# Substitutions in a minibinder against UPF0457 protein GTNG_2792

A tryptophan, the only one in UPF0457 protein GTNG_2792 from Geobacillus thermodenitrificans, lay on a strand in the site addressed by a 64-residue minibinder. All structures were computed, and the effect of each substitution was inferred from a model's assessment of the interface, not measured.

Target sequence: MMSGIKVEKLNDKLVISWLLSKIEVPISDIVKVTFDDTYGGEEKTAIRIGTPYGATDRLVILTHSNTYILFTTDAISIKNKIFSFINEQLQQK

Starting binder: QLTKLEYFFIKQIEKYIKALDNGDYDKLKKLKKKNKKKRKDMKKFFDKKMALNFDKFMDFVESI

Computed backbone of the complex, before any changes:
């Protein structure tokens, strides 16, 4: 299934993968991770990952540099993984 | 906000994804032919506003 969004931790980076594309986000740059569908005016400048095809959820990752909107069916699992990575990073720094 | 053309590009990617998920290689061929002249504009959109390396994705589609 090529349409899924996957996340992993690689060193101090959150790696987000979709359709053979990877984005690296420094974990220390992450400000907020939320299910909020209305995050103010940043939607027009947000980087979109995934498409509405088959997606039931939206996960918003706010960083100091960018805002990412993930379209997924697995937002709870992805959010939990990201928080786990953040906690791991805090223990290592 | 996305323009009508930008939503059309998103719909085309969704059609590629659906055809890939279904193993519908005839549909993939038709989509490639239909979108051939739009590829440059699609690349600009996806590289700029979505986290999709459009050339890498299309190279994969063309390899199958």
């Amino acid at each position: 299934m090529m349409s899924g969004i996957k996340v992993e931790k690689l060193n101090d980076k959150l790696v987000i993968s979709w359709l053979l594309s990877k984005i690296e986000v420094p974990i220390s740059d992450i400000v907020k991770v939320t299910f909020d569908d209305t995050y103010g005016g940043e939607e027009k400048t947000a980087i979109r990952i995934g498409t509405p095809y088959g997606a039931t959820d939206r996960l918003v990752i706010l960083t100091h540099s960018n805002t990412y909107i993930l379209f997924t069916t697995d937002a709870i699992s992805i959010k939990n993984k990201i928080f786990s990575f953040i906690n791991e990073q805090l223990q290592q720094k | 906000q996305l323009t009508k053309l930008e939503y059309f590009f998103i719909k085309q990617i969704e059609k590629y994804i659906k055809a890939l998920d279904n193993g519908d290689y005839d549909k993939l061929k038709k989509l490639k032919k239909k979108n051939k002249k739009k590829r440059k504009d699609m690349k600009k959109f996806f590289d700029k506003k979505m986290a999709l390396n459009f050339d890498k994705f299309m190279d994969f589609v063309e390899s199958i």

Initially, the binder's first helix lay against target T51 and Y53. The loop after its second helix covered target W18 and formed a backbone hydrogen bond with target R48, while its third helix met target M2, L19 and L20. Each candidate was made from, and compared with, the best design at that point, termed the parent sequence.

## D to I at position 21 and K to L at position 56

Binder D21, in the first helix, touched target M1, while K56, in the third, lay against target L20 and hydrogen-bonded to its backbone. With both made hydrophobic, the candidate was predicted to bind worse. It could not be placed reliably on the target. Removing the lysine's hydrogen bond may have mattered, but neither substitution was tested alone.

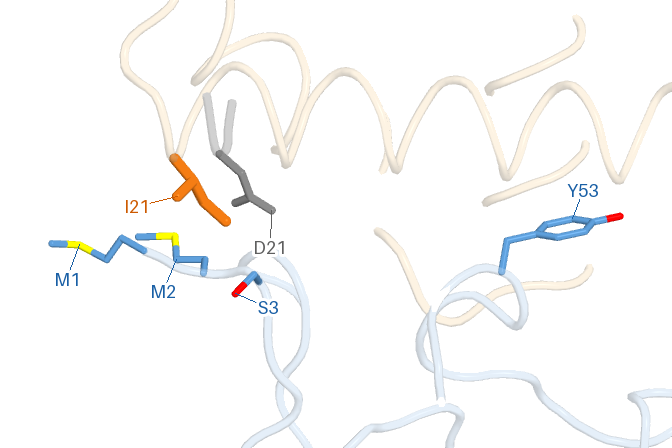
D to I at position 21, with the old side chain gray, the new one orange, and target M1, M2, S3 and Y53 blue. Throughout, dashed lines are the polar contacts of just the one model drawn; the text goes by what most predictions agree on, which may be fewer bonds.

## L to F at position 52

Binder L52, a loop residue resting on target W18 and L19, was enlarged to phenylalanine. The predicted effect was negative, and no dependable binding arrangement emerged. A rigid ring probably fitted this hydrophobic patch less well than leucine.

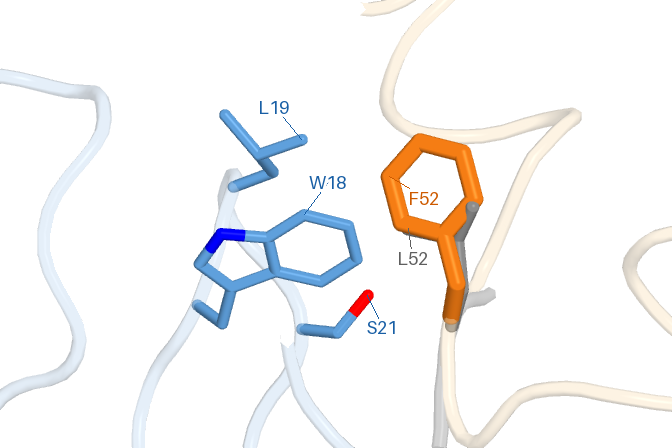
L to F at position 52, beside target W18, L19 and S21.

## E to Q at position 14 and L to T at position 52

Binder E14, in the first helix, contacted target T51 and Y53 and hydrogen-bonded to the Y53 backbone. It became glutamine, while threonine replaced the leucine over target W18 and L19. This candidate was expected to be a weaker binder. Its placement was uncertain, although a small polar threonine would plausibly cover that patch poorly.

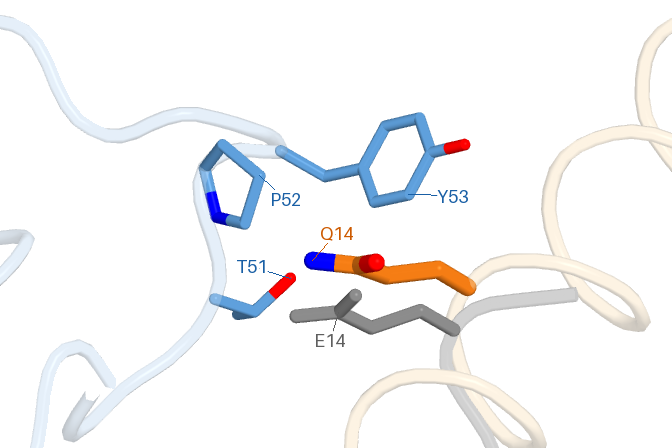
E to Q at position 14 near target T51, P52 and Y53, with the old binder laid onto the new pose.

## M to F at position 50

Phenylalanine replaced binder M50, which lay in the loop against target W18 and R48. The candidate was predicted to bind far better and became the parent sequence. F50 kept both contacts and reached target P52. Binder I10 gained target P52 and Y53, and binder Y7 also met Y53, whereas binder I17 and K18 left Y53 and binder L2 loosened from target R48. The ring likely offered a broader surface to the tryptophan, arginine and proline than methionine had.

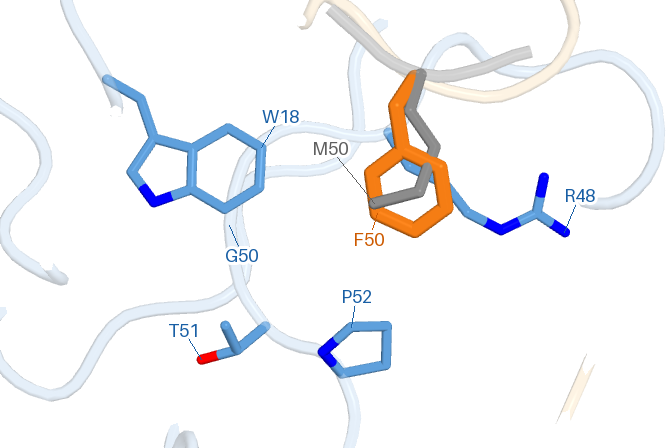
M to F at position 50, among target W18, R48 and P52.

## K to V at position 32

Binder K32, in the second helix, had no persistent contact with the target. Changing it to valine had a negative predicted effect. V32 also stayed clear of the target, but binder E14 traded its contacts with target Y53 for a hydrogen bond to T51. Valine's low helix propensity may have acted indirectly on the interface.

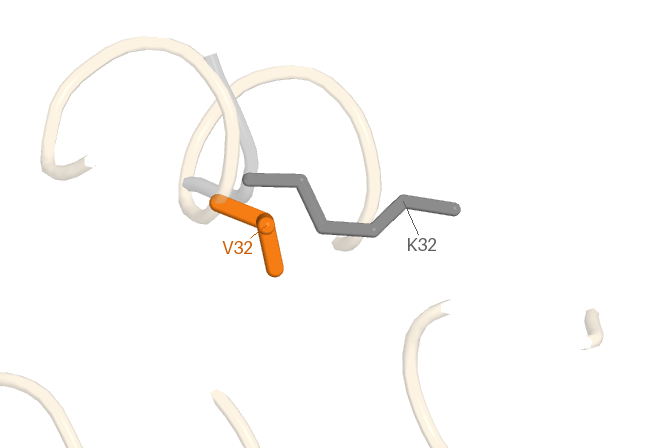
K to V at position 32, with no target residue near enough to draw.

## Y to F at position 7

Binder Y7, which leaned on target Y53 from the first helix, lost its hydroxyl in this substitution. A weaker binder was expected. F7 still touched Y53, but binder E14 lost its hold on that residue and binder D21 left target M1. The contacts did not reveal why the hydroxyl mattered.

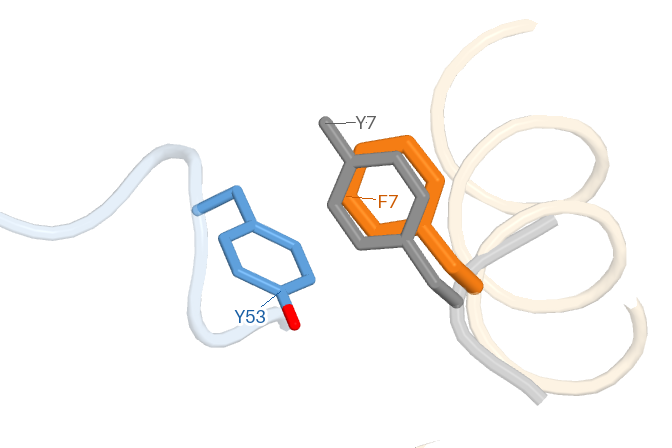
Y to F at position 7, beside target Y53.

## I to F at position 13 and F to I at position 60

Binder I13, in the first helix, only grazed target L19, whereas F60, in the third, rested on target M2 and L20. With the two residue types exchanged, the candidate was predicted to bind far worse, and its position on the target was unresolved. Crowding at position 13, loss of aromatic surface at position 60, or both could have been responsible.

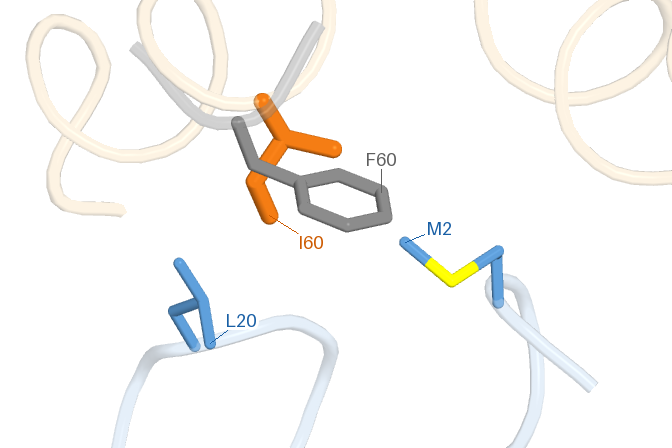
F to I at position 60, near target M2 and L20.

## E to D at position 14 and L to F at position 52

Binder E14 touched target T51 and Y53 and hydrogen-bonded to the backbone of Y53 and G54, while binder L52 covered target W18 and L19. Shortening the former and enlarging the latter had a negative predicted effect. D14 retained only its packing against Y53. F52 kept both partners, but binder F50 lost target W18, suggesting that the two rings competed for room at the tryptophan.

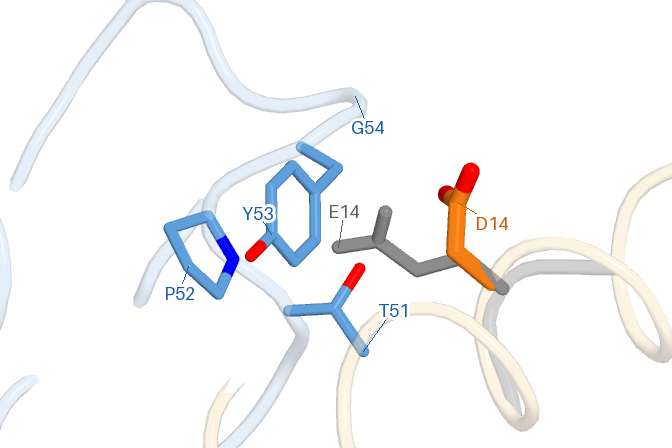
E to D at position 14, beside target T51, P52, Y53 and G54.

## E to D at position 14 and F to Y at position 60

Aspartate again replaced the glutamate bonded to target Y53 and G54, and a hydroxyl was added to binder F60, over target M2 and L20. Predicted to bind slightly better, this candidate became the parent sequence. D14 touched Y53 without the hydrogen bonds, and Y60 preserved both contacts. Binder I10 gained target T51, while binder Y7 and F50 lost target Y53 and P52, respectively. These shifts did not clearly explain the small gain, which could not be assigned to either substitution.

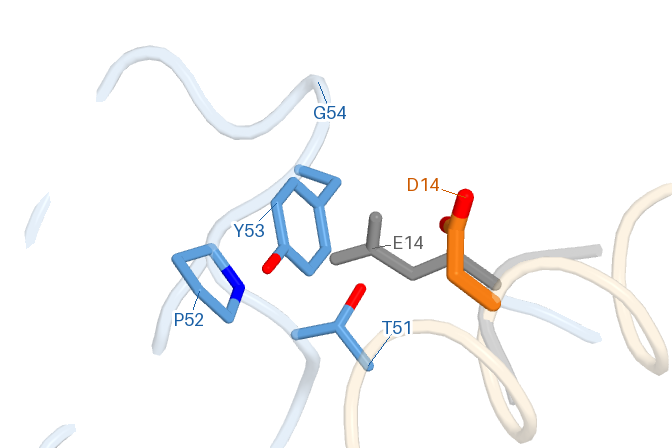
E to D at position 14, with target residues T51 to G54.

## K to V at position 49

Binder K49 ended the second helix and shared a backbone hydrogen bond with target R48, bringing two positive charges close together. With valine there, the candidate was expected to be a weaker binder. V49 kept the bond and packed against R48, but binder I10 lost target T51 and P52. Any relief of repulsion was perhaps outweighed by the poor fit of a β-branched residue in the helix.

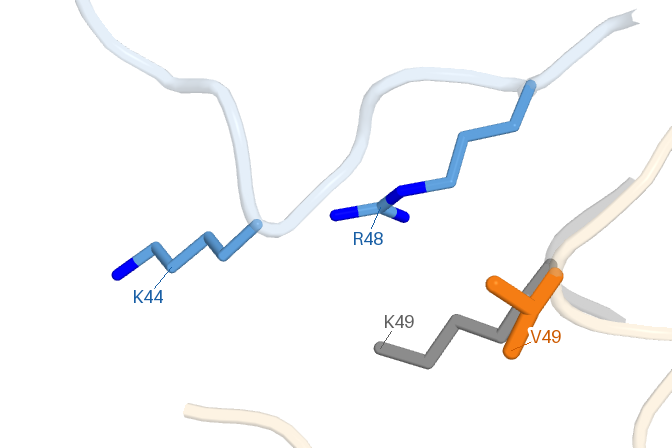
K to V at position 49, near target K44 and R48.

## Q to P at position 1 and K to V at position 49

The same replacement of the lysine beside target R48 was combined with proline in place of binder Q1, which had no lasting target contact. The predicted effect was negative. P1 found no regular partner, V49 behaved as before, and binder I10 again lost target P52. Valine was the likelier cause, given its effect alone.

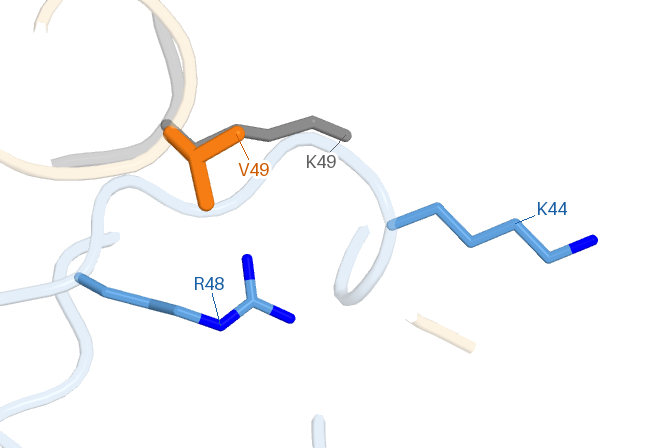
K to V at position 49, with target K44 and R48 alongside.

## Q to P at position 1 and L to F at position 2

At the binder's N-terminus, Q1 was largely free of the target and L2 only brushed target R48. Substituting both left predicted binding about the same, and the parent sequence was retained. P1 skimmed target E43 and F2 settled against R48, but contacts from a presumably mobile terminus seemed to add little.

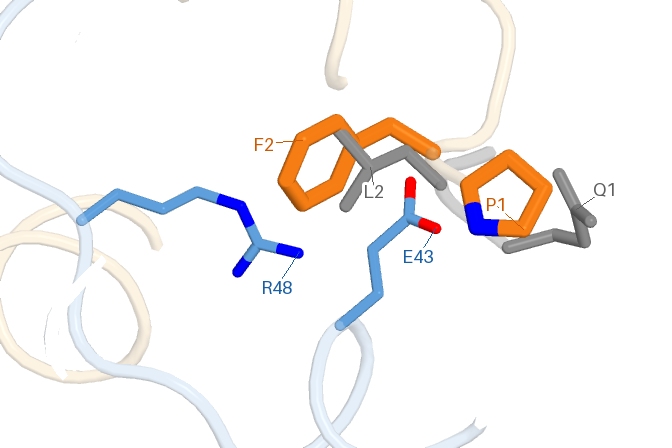
Q to P at position 1 and L to F at position 2, near target E43 and R48.

## K to R at position 49

Arginine replaced binder K49, preserving the positive charge next to its backbone partner, target R48. The predicted effect was roughly neutral, and the substitution was not carried forward. R49 kept the backbone bond and added a hydrogen bond to the backbone of target E43, while binder D14 bonded to target T51. These extra bonds may have offered little advantage over bonds to water.

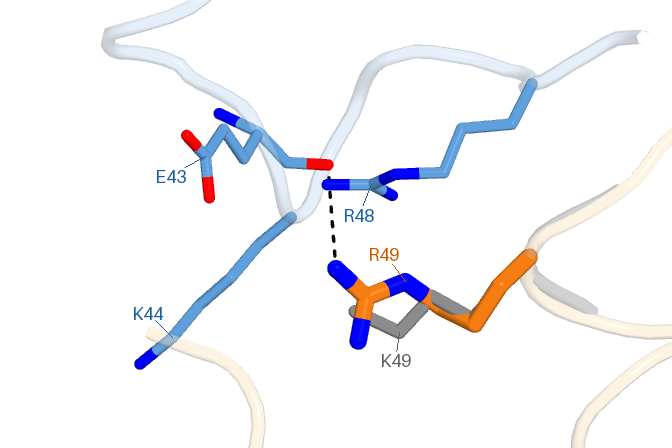
K to R at position 49, near target E43, K44 and R48.

## K to S at position 49 and F to Y at position 50

Binder K49, bonded to the backbone of target R48, became serine, and binder F50, lying on target W18 and R48, became tyrosine. The result was expected to be a stronger binder and became the parent sequence. S49 maintained the backbone bond without the like charge. Y50 kept both contacts, reached target I49 and hydrogen-bonded to the backbone of target G50. Binder D14 also bonded to target T51, although binder I10 lost target P52. The hydroxyl may have anchored the ring while serine removed repulsion without β-branching, but their contributions were not separated.

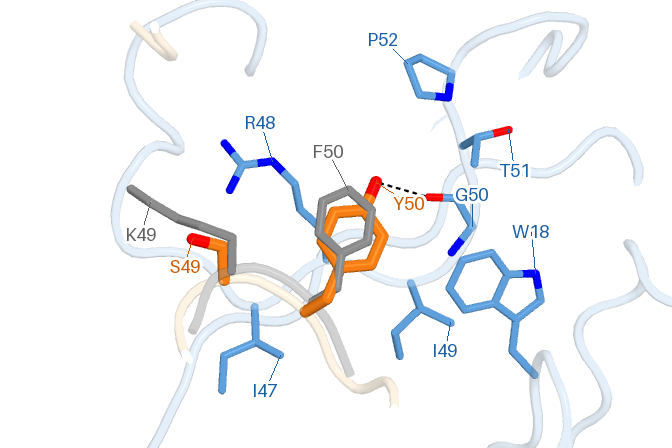
K to S at position 49 and F to Y at position 50, among target W18, R48, I49 and G50.

## I to V at position 17 and L to F at position 52

Binder I17, in the first helix, contacted target M2, S3 and L19, and binder L52 still covered target W18 and L19. The candidate carrying valine and phenylalanine at these positions was predicted to bind worse. V17 no longer reached M2, and F52 added no partners, although binder D21 gained a hydrogen bond to target S3. Both substitutions could have contributed, as phenylalanine had already been unfavorable alone.

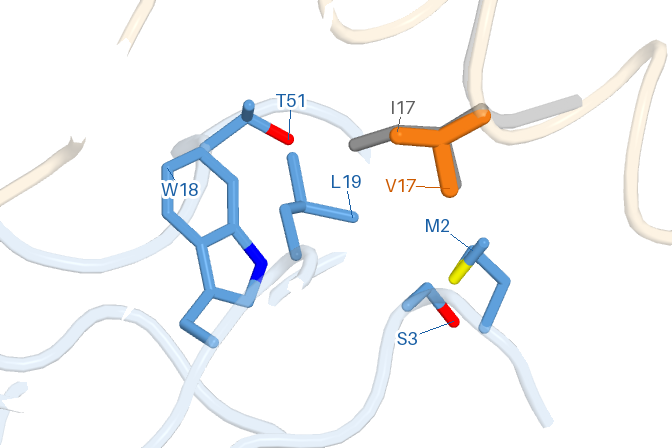
I to V at position 17, near target M2, S3, W18 and L19.

## The resulting design and the preferences of the site

The best design overall carried D14, S49, Y50 and Y60. Its interface was modelled with confidence, and it was predicted to bind far better than the starting binder.

Final binder: QLTKLEYFFIKQIDKYIKALDNGDYDKLKKLKKKNKKKRKDMKKFFDKSYALNFDKFMDYVESI

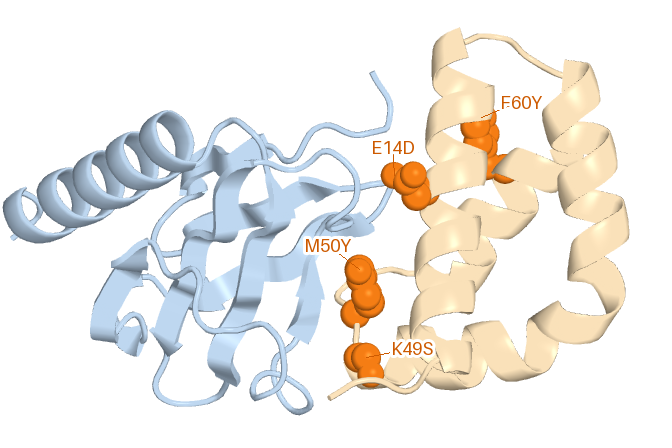
The whole final complex, with the target pale blue, the binder pale orange and the side chains that differ from the start as orange spheres.

The predictions favored, above all, an aromatic residue at binder position 50 against target W18 and R48, with tyrosine also able to bond to the target backbone. On either side, binder positions 49 and 51 formed backbone hydrogen bonds with target R48, and held small, uncharged serine and alanine in the best design. Leucine was preferred at binder position 52, over target W18 and L19. The favored helices presented I10 and an acidic residue at position 14 to target T51 and Y53, I17 to target M2 and L19, and an aromatic residue at position 60 to target M2 and L20.

Within the binder, the predictions disfavored phenylalanine at positions 7 and 52 and valine at helical positions 32 and 49. F13, Q14, V17, I21, T52, L56 and I60 appeared only in unfavorable pairs, so the case for avoiding each was less certain. Added contacts at the binder's N-terminus brought no clear predicted benefit.